Q: The target is a bacterial HigA family addiction module antitoxin: MVPRTRIPTHPGVILLREFLETVGISPAKLARHLGVPRSKVREIVSGTSAVEADMAWLLAGAFGTSPEFWIRLQNAYDLAVSRQARTDERLTGRV

The starting antibody Fv has a heavy chain (HC) and a light chain (LC), each numbered sequentially: VH: EVQLVESGGGLVQPGGSLRLSCAASGFSIWASNIHWVRQAPGKGLEWVAAIIVDGRIIYYADSVKGRFTISADTSKNTAYLQMNSLRAEDTAVYYCSRFFRLPSTNVWGQGTLVTVSS VL: DIQMTQSPSSLSASVGDRVTITCRASQDISNALAWYQQKPGKAPKLLIYSADDLQSGVPSRFSGSRSGTDFTLTISSLQPEDFATYYCQQNYGQPLTFGQGTKVEIK

Co-folded model of the target and the binder:
């Protein structure tokens, strides 16, 4: 039996919990500072949209991370979701 | 609430060593940058070193490069400043902080005093 | 390195006065400038970030402005608790750098 892999936290949830909530700024205020639509930040912090390269650079500039920090988190999330879906469907492939 | 607490300061002779600790609570340092800033008695603020913990990206002020080492232990949620070959001009209160550009900062420790004297 | 030239180094003022402190950056730093207040024996406290954004919980008598590479902190009506040392700080690039400070003293 293949053990179920834990899905890591979505990078948007990391953005909300470790950054926005710890400095007391809203997603709307972040969007204004980044020059992006409020809906784009809202979708990211809710976990329904990915952090892509342009957003990774904007977040790096705002919070003093590397852009790779955000991309690695997104990649880890995406791979875990895909692995779980493949395990649940019992698709052909290596164990 | 979010907090940073420095420790490890004290009196040390020139050429000696000390290790400062910066313990974080209310946020995770693995997702953060941590900076050390010092202030000599009666003087202004001087940036010393920084670490972007994920990816271990490290910067030093020229005045401490080669003598000081910044590090982090994510399992203890703590950053460190190893200070070697200490000089009298290193005498200062040492603060750790998390700096974000937007907003630029929101968390400073209370400081720990390092005195380098014969 | 980005140098921050802060002036004046000290000033004397009375309660109710308007106080202005300036910083000039040695290069363009966009709006990446913060203002801090520091009282003896305490860590610095953030007042203004992004040149003109007031930090939560800071009184509205504090304001910041930018003109090119010149940045200004204004206290519209000085209060007794405002006697302190003030620092500007750029966070546009590494290393982070501070102005040398401005001590505001009671007249």
């Amino acid at each position: 039996m293949v053990p179920r892999t834990r899905i890591p936290t979505h990078p948007g949830v990391i953005l909300l919990r470790e950054f926005l909530e710890t400095v007391g700024i809203s997603p709307a205020k972040l969007a204004r500072h980044l020059g992006v639509p409020r809906s784009k930040v809202r979708e990211i912090v809710s976990g329904t949209s990915a952090v892509e390269a342009d957003m990774a650079w904007l977040l790096a500039g705002a919070f003093g991370t590397s852009p790779e920090f955000w991309i690695r988190l997104q990649n880890a999330y995406d791979l875990a979701v895909s692995r779980q879906a493949r395990t649940d469907e019992r698709l052909t492939g290596r164990v | 609430e979010v907090q940073l607490v420095e420790s490890g300061g004290g009196l040390v002779q020139p050429g000696g060593s000390l290790r400062l600790s910066c313990a974080a609570s209310g946020f995770s340092i693995w997702a953060s940058n941590i900076h050390w800033v010092r202030q000599a008695p009666g003087k202004g603020l001087e940036w010393v070193a920084a670490i972007i913990v994920d990816g271990r990206i490290i910067y030093y002020a020229d005045s401490v490069k080669g003598r000081f080492t910044i590090s982090a232990d994510t399992s203890k949620n703590t950053a460190y400043l190893q200070m070697n070959s200490l000089r009298a001009e290193d005498t200062a209160v040492y603060y750790c902080s998390r700096f974000f550009r937007l907003p630029s900062t929101n968390v400073w420790g209370q400081g720990t005093l390092v005195t380098v004297s014969s | 390195d980005i140098q921050m030239t802060q002036s004046p180094s000290s000033l004397s003022a009375s309660v109710g006065d308007r106080v202005t402190i300036t910083c000039r950056a040695s290069q363009d730093i966009s709006n990446a400038l913060a203002w801090y207040q520091q009282k003896p024996g305490k860590a610095p406290k953030l007042l203004i970030y992004s040149a003109d954004d007031l930090q939560s919980g800071v009184p509205s008598r504090f304001s910041g402005s930018r003109s090119g590479t010149d940045f200004t902190l204004t206290i519209s009506s000085l209060q007794p608790e405002d006697f302190a040392t003030y620092y500007c700080q750029q966070n546009y690039g590494q290393p982070l750098t501070f102005g040398q400070g401005t001590k505001v003293e009671i007249k």

All structures and outcomes here are computed predictions, not measurements.

Is predicted binding worse or better with HC Arg98→Val, HC Phe100→Trp and LC Tyr49→Ser?

A: Far worse. In the starting design, our baseline, HC Arg98 hydrogen-bonds to target Thr22 and the Glu18 backbone, HC Phe100 rests against target Phe19, Val23 and Phe63, and LC Tyr49 hydrogen-bonds to target Lys29. The candidate has no reliable pose, so the damage cannot be traced to one change.

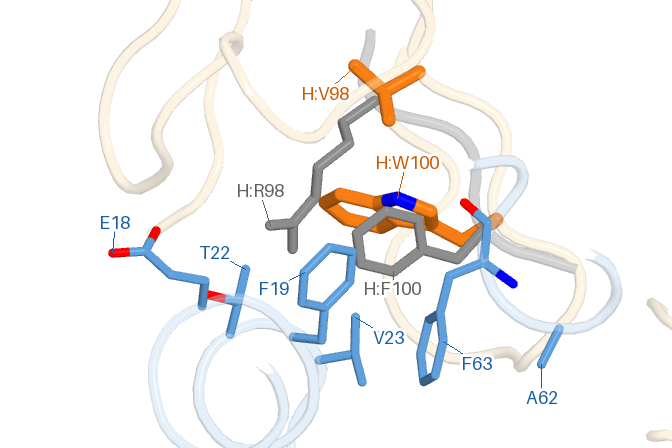
HC Phe100→Trp and Arg98→Val near target Glu18, Phe19, Thr22 and Phe63, with old side chains gray, new ones orange and target residues blue. Here and below, any dashes link polar atoms that lie close in one sampled model; only those that persist from model to model count as bonds in the text.

Q: Consider HC Phe99→Asn, Phe100→Trp and Leu102→Asp. Do they raise, lower or preserve predicted binding?

A: They lower it sharply, leaving no convincing pose. Baseline HC Leu102 lies against target His33 and Ala62, while HC Phe99 only grazes target Phe63. Adding a charge beside this largely nonpolar patch may be costly, as may enlarging the ring at HC 100.

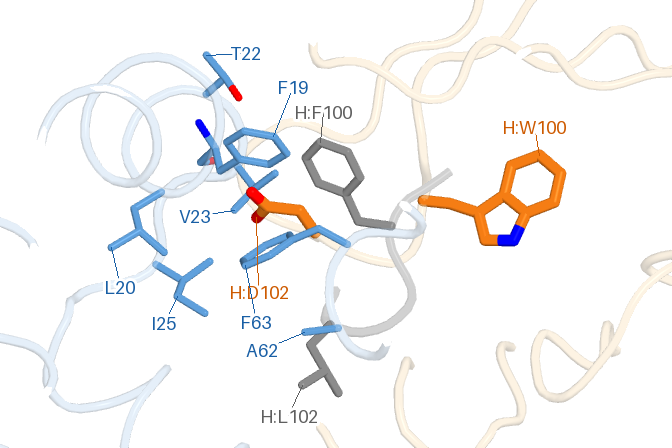
HC Leu102→Asp and Phe100→Trp, laid onto the baseline pose near target Phe19, Val23, Ala62 and Phe63.

Q: Is the candidate with HC Ala31→Gln, Phe99→Trp and Phe100→Leu plus LC Tyr49→Phe a gain, a loss or neutral?

A: A large predicted loss, with no dependable pose. HC Ala31 and Phe100 both meet target Phe19 in the baseline, so reshaping them could spoil that fit. Phenylalanine at LC 49 also lacks the hydroxyl for bonding to target Lys29.

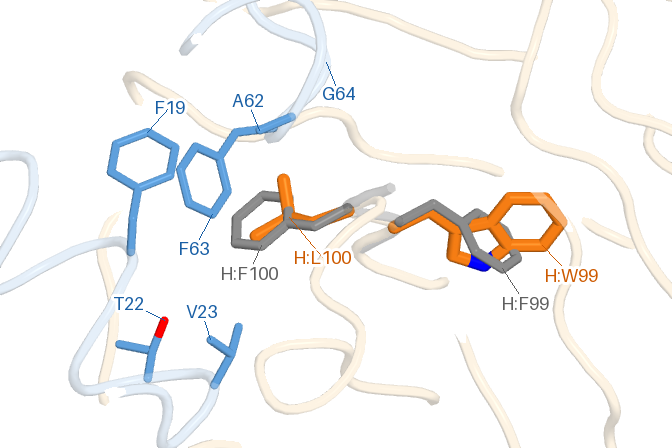
HC Phe100→Leu and Phe99→Trp, laid onto the baseline pose near target Phe19, Val23 and Phe63.

Q: If we make HC Asp54→Gly and Arg98→Ile with LC Ser50→Gly and Asp53→Pro, do we lose affinity?

A: Yes, predicted affinity falls steeply, and the pose becomes uncertain. The new side chains cannot supply HC Asp54's salt bridge to target Arg72, HC Arg98's hydrogen bonds or LC Asp53's bond to target His33. Those probably matter more than LC Ser50's faint contact with that histidine.

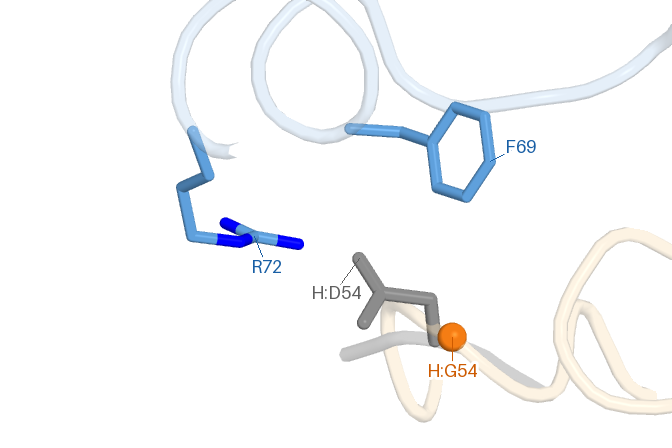
HC Asp54→Gly, laid onto the baseline pose near target Phe69 and Arg72.

Q: Pick the word for binding with HC Leu102→Asn and LC Asp53→Tyr: stronger or weaker?

A: Weaker, in the prediction, and the antibody sits differently. HC 102 leaves target His33 and Ala62 for Glu18, Phe19 and Phe69, hydrogen-bonding to Glu18. LC 53 loses its bond to target His33 and finds no steady partner. The new contacts apparently do not repay the old.

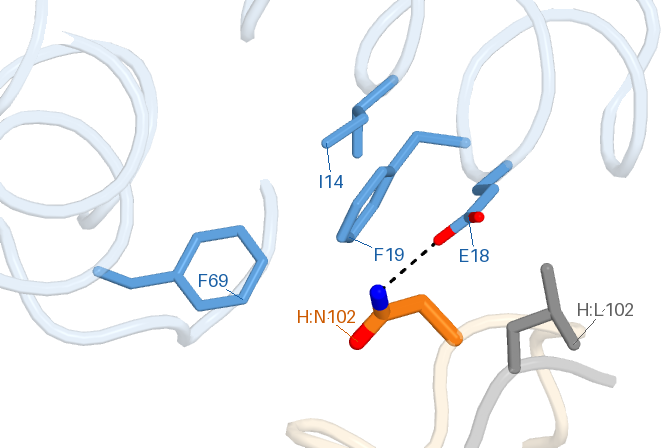
HC Leu102→Asn near target Glu18, Phe19 and Phe69, with the old binder laid onto the new pose.

Q: HC Asn33→Gln, Ile57→Thr and Asn106→Phe would impair recognition of the target. True?

A: True, predicted recognition is badly impaired. Baseline HC Asn33 hydrogen-bonds to the backbone of target Phe63 and Gly64, while HC Ile57 and Asn106 just brush target Ser66 and Thr22, respectively. Without a trustworthy new pose, the cause stays open.

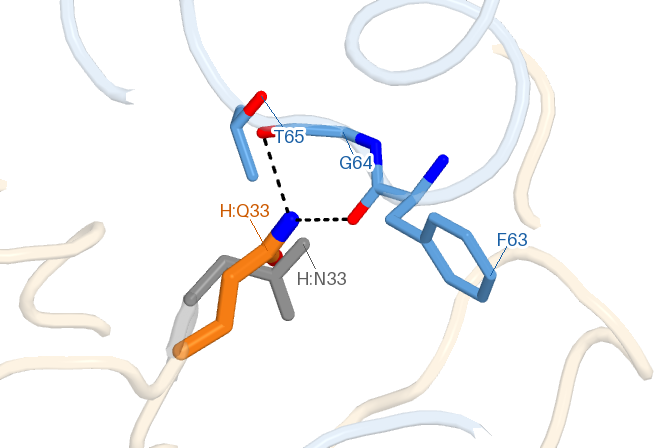
HC Asn33→Gln beside target Phe63, Gly64 and Thr65.

Q: Is binding worse or better with HC Gly55→Gln?

A: Better, as modelled, and this becomes the baseline. The glycine hardly reaches target Arg72, whereas glutamine offers a side chain that settles against target Ser66. Elsewhere, HC Leu102 gains contact with target Ile25 and LC Gln55 bonds to the target's Val23 backbone, though HC Arg101 loses its backbone bond to target Ala62. The benefit may therefore be partly indirect.

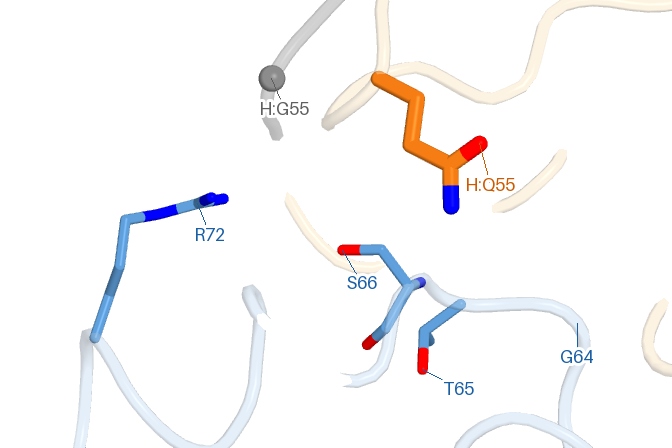
HC Gly55→Gln near target Ser66 and Arg72.

Q: Consider HC Asp54→Glu. Does it raise, lower or preserve binding?

A: It roughly preserves predicted binding, and the baseline keeps aspartate. Either acid contacts target Phe69 and forms a salt bridge with target Arg72, suggesting that charge matters more here than length.

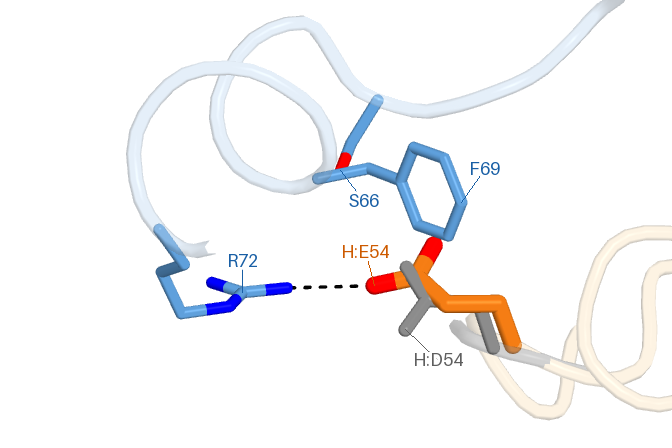
HC Asp54→Glu near target Ser66, Phe69 and Arg72.

Q: Label HC Arg56→Gly with Ser104→Gly as a gain, a loss or neutral.

A: A predicted gain, and both changes carry forward. Neither position has a steady target contact before or after, so the contacts do not explain it. Glycine might let the loops settle more comfortably.

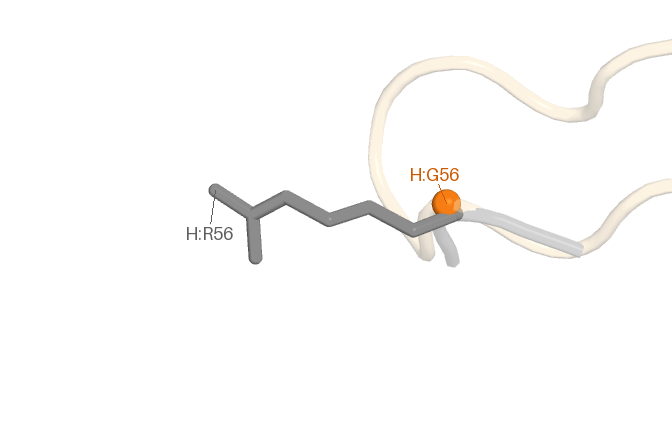
HC Arg56→Gly, with no target residue close enough to draw.

Q: If we make HC Phe27→Asn and Ala31→Phe, do we lose affinity?

A: Yes, expected affinity drops greatly, and no clear pose emerges. HC Ala31 sits against target Phe19 and Phe69, where a rigid ring may not fit. HC Phe27 only skims target Glu18 and Thr22 but could support its own loop, so either change may be responsible.

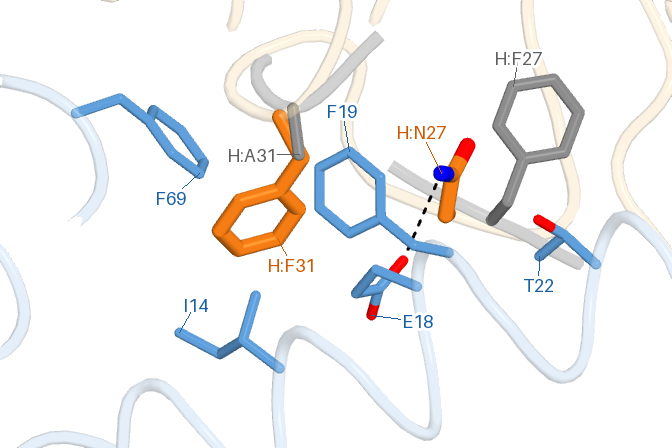
HC Ala31→Phe and Phe27→Asn near target Glu18, Phe19, Thr22 and Phe69.

Q: Stronger or weaker with HC Ser28→Tyr, Ala31→Leu, Asp54→Met and Arg98→Thr?

A: Much weaker, by prediction, with no credible pose. In the baseline, HC Ser28 bonds to target Glu18, HC Arg98 to target Glu18 and Thr22, and HC Asp54 pairs with target Arg72. Disturbing these polar links could explain the loss, so it says little about leucine at HC 31.

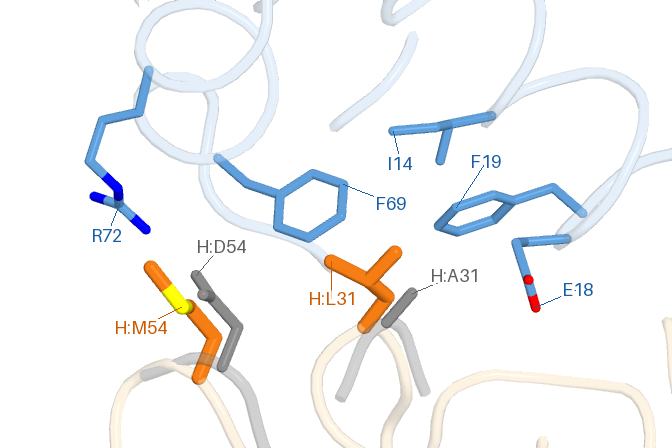
HC Ala31→Leu and Asp54→Met, laid onto the baseline pose near target Phe19, Phe69 and Arg72.

Q: HC Asn33→Gln, Pro103→Phe and Thr105→Phe would impair recognition. True?

A: Not true; predicted recognition improves, and this is the new baseline. HC Phe103 keeps proline's contacts with target Val23 and Ile25 and extends to His33, Ala62 and Phe63, plausibly covering that nonpolar patch more fully. HC 33 shifts its hydrogen bond from the target's Phe63 backbone to that of Gly64, while HC 105 still has no steady contact.

HC Phe100 also gains target Thr22, LC Ser56 meets target Gly24, and HC Arg101 forms a backbone bond with target Phe63. In exchange, HC Val2 and Arg98 let go of target Thr22, and HC Ser28 keeps only its backbone bond to target Glu18. No change earns sole credit, but HC Gln33, earlier part of a large loss, is evidently acceptable in this setting.

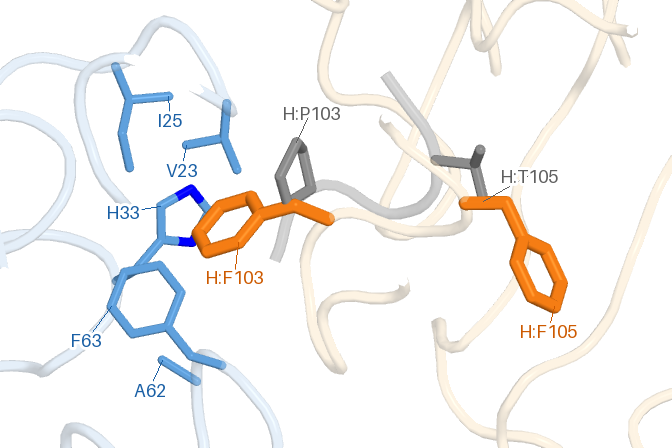
HC Pro103→Phe and Thr105→Phe, with target Val23, Ile25, His33 and Phe63.

Q: Is binding worse or better with HC Phe99→Ile, LC Tyr49→Gln and LC Asp53→Thr?

A: Far worse, as computed. LC 49 loses its hydrogen bond to target Lys29 and merely grazes Ile25, and LC Ser56 leaves target Gly24. LC Thr53 leans on target Lys29, which aspartate only brushes, but offers it no opposite charge. HC 99 keeps its faint contact with target Phe63, so the LC changes look the likelier cause.

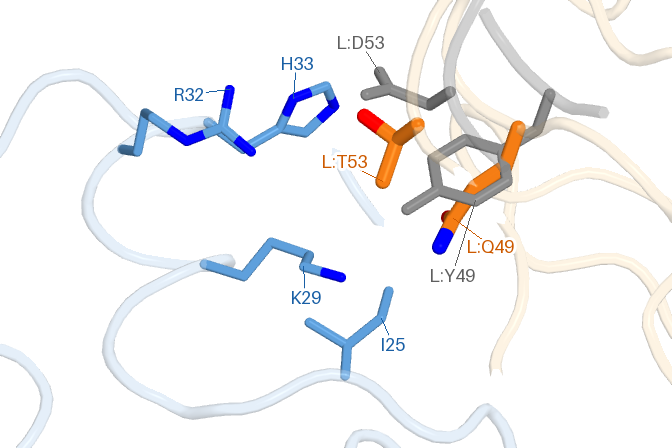
LC Tyr49→Gln and Asp53→Thr near target Ile25, Lys29, Arg32 and His33.

Q: Consider HC Ser28→Thr. Does it raise, lower or preserve binding?

A: It leaves predicted binding about the same and is not adopted. Threonine retains the backbone hydrogen bond to target Glu18 and adds a side-chain bond, which may be worth little in competition with water.

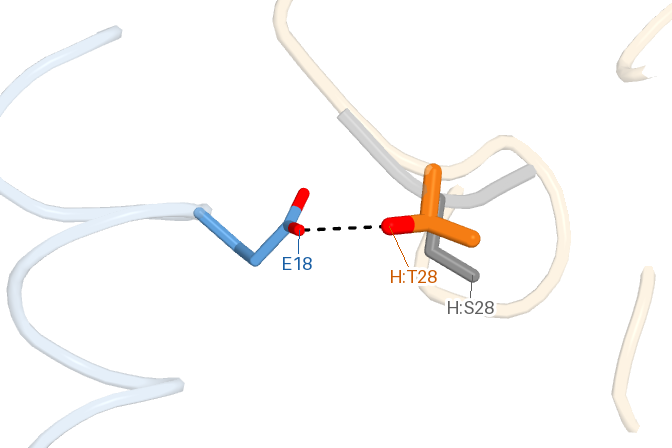
HC Ser28→Thr beside target Glu18.

Q: Gain, loss or neutral for HC Phe27→Tyr with Asp54→Gln?

A: A large predicted loss. HC Gln54 still touches target Phe69 but loses the salt bridge to Arg72 and the hydrogen bond to Ser66, while HC 27 remains marginal. HC Arg98 moves from target Glu18 to Thr22, which HC Val2 regains and HC Phe100 loses, and HC Arg101's backbone bond to target Phe63 disappears. Since glutamate is tolerated at HC 54, the missing charge is a likely cause, though it is not isolated.

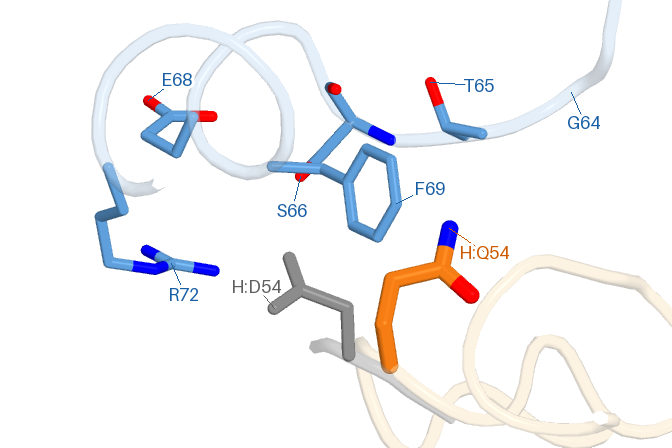
HC Asp54→Gln near target Ser66, Phe69 and Arg72.

Q: If we make HC Ile29→Val, Ala31→Ile and Arg101→Asn with LC Asp53→Glu, do we lose affinity?

A: No, predicted affinity rises, and all these changes join the baseline. Where aspartate makes only glancing contact, the longer LC Glu53 forms salt bridges with target Lys29 and Arg32 and rests on His33. HC Ile31 keeps target Phe19 and Phe69 and adds Glu18, so this position can take more than alanine.

At HC 101, arginine touches target Gly61 and Gly64 and bonds to the Phe63 backbone; asparagine instead bonds to the Gly61 and Ala62 backbones and lies against Phe63 and Gly64. HC 29 has no steady contact either way. HC Ser28 regains its side-chain bond to target Glu18, while HC Trp30 loses target Leu73 and HC Phe103 loses target Ala62. Charge pairing and closer fit may both contribute.

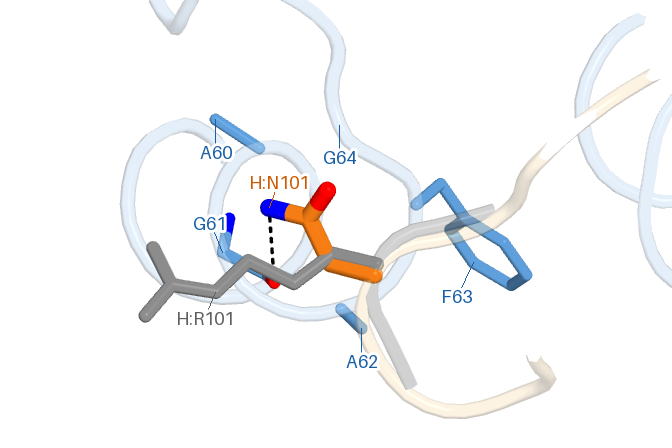
HC Arg101→Asn beside target Gly61, Ala62, Phe63 and Gly64.

Q: Pick the word for HC Ser28→Thr with Asp54→Glu: stronger or weaker?

A: Neither; predicted binding is about equal, and the baseline stands. HC Thr28 keeps the bonds to target Glu18, and HC Glu54 keeps target Ser66, Phe69 and Arg72. HC Leu102 picks up target His33 without evident benefit.

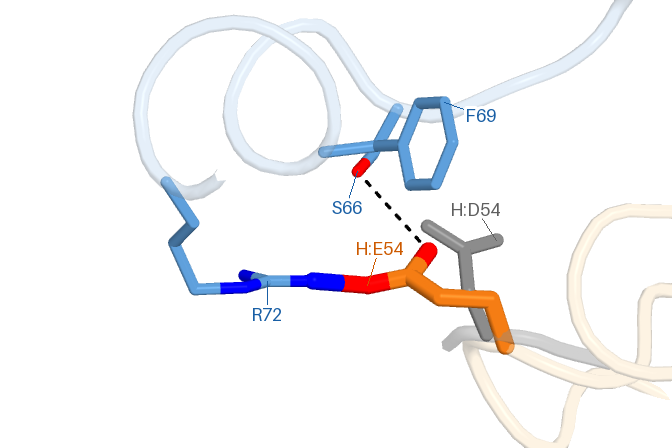
HC Asp54→Glu with target Ser66, Phe69 and Arg72.

Q: Which design is best overall?

A: The current baseline, predicted to bind far better than the start. It carries HC Ile29→Val, Ala31→Ile, Asn33→Gln, Gly55→Gln, Arg56→Gly, Arg101→Asn, Pro103→Phe, Ser104→Gly and Thr105→Phe, plus LC Asp53→Glu.

Its sequence is: VH: EVQLVESGGGLVQPGGSLRLSCAASGFSVWISQIHWVRQAPGKGLEWVAAIIVDQGIIYYADSVKGRFTISADTSKNTAYLQMNSLRAEDTAVYYCSRFFNLFGFNVWGQGTLVTVSS VL: DIQMTQSPSSLSASVGDRVTITCRASQDISNALAWYQQKPGKAPKLLIYSADELQSGVPSRFSGSRSGTDFTLTISSLQPEDFATYYCQQNYGQPLTFGQGTKVEIK

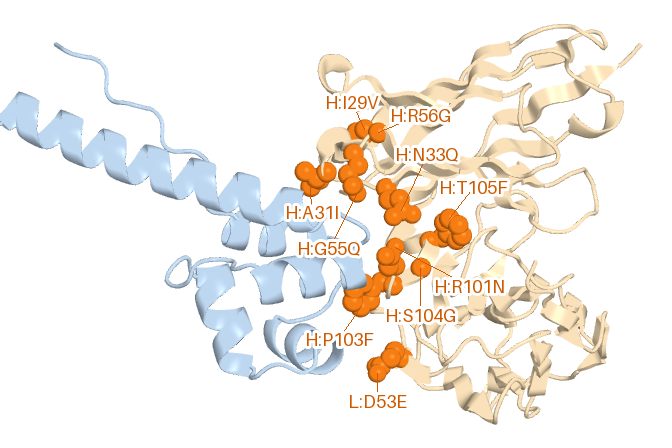
The final complex, with the target pale blue, the binder pale orange and side chains that differ from the start as orange spheres.

Q: What does this target want from a binder?

A: The predictions favor a nonpolar center, with HC Phe100 and Phe103 covering target Phe19, Val23, Ile25 and Phe63, and HC Trp30 and Ile31 against target Phe69. They also favor hydrogen bonds to the target backbone between Gly61 and Gly64, supplied by HC Gln33, Asn101 and the Leu102 backbone.

Around that center, they favor acids facing basic residues: aspartate or glutamate at HC 54 for target Arg72, and glutamate at LC 53 for target Lys29 and Arg32. LC Tyr49 also bonds to that lysine, HC Gln55 suits target Ser66, and target Glu18 is held by HC Arg98 and serine or threonine at HC 28.

They disfavor candidates that neutralize HC 54, make HC 102 polar, or replace HC Arg98, HC Phe100 or LC Tyr49. These warnings all come from combined changes, so each position's share remains an inference.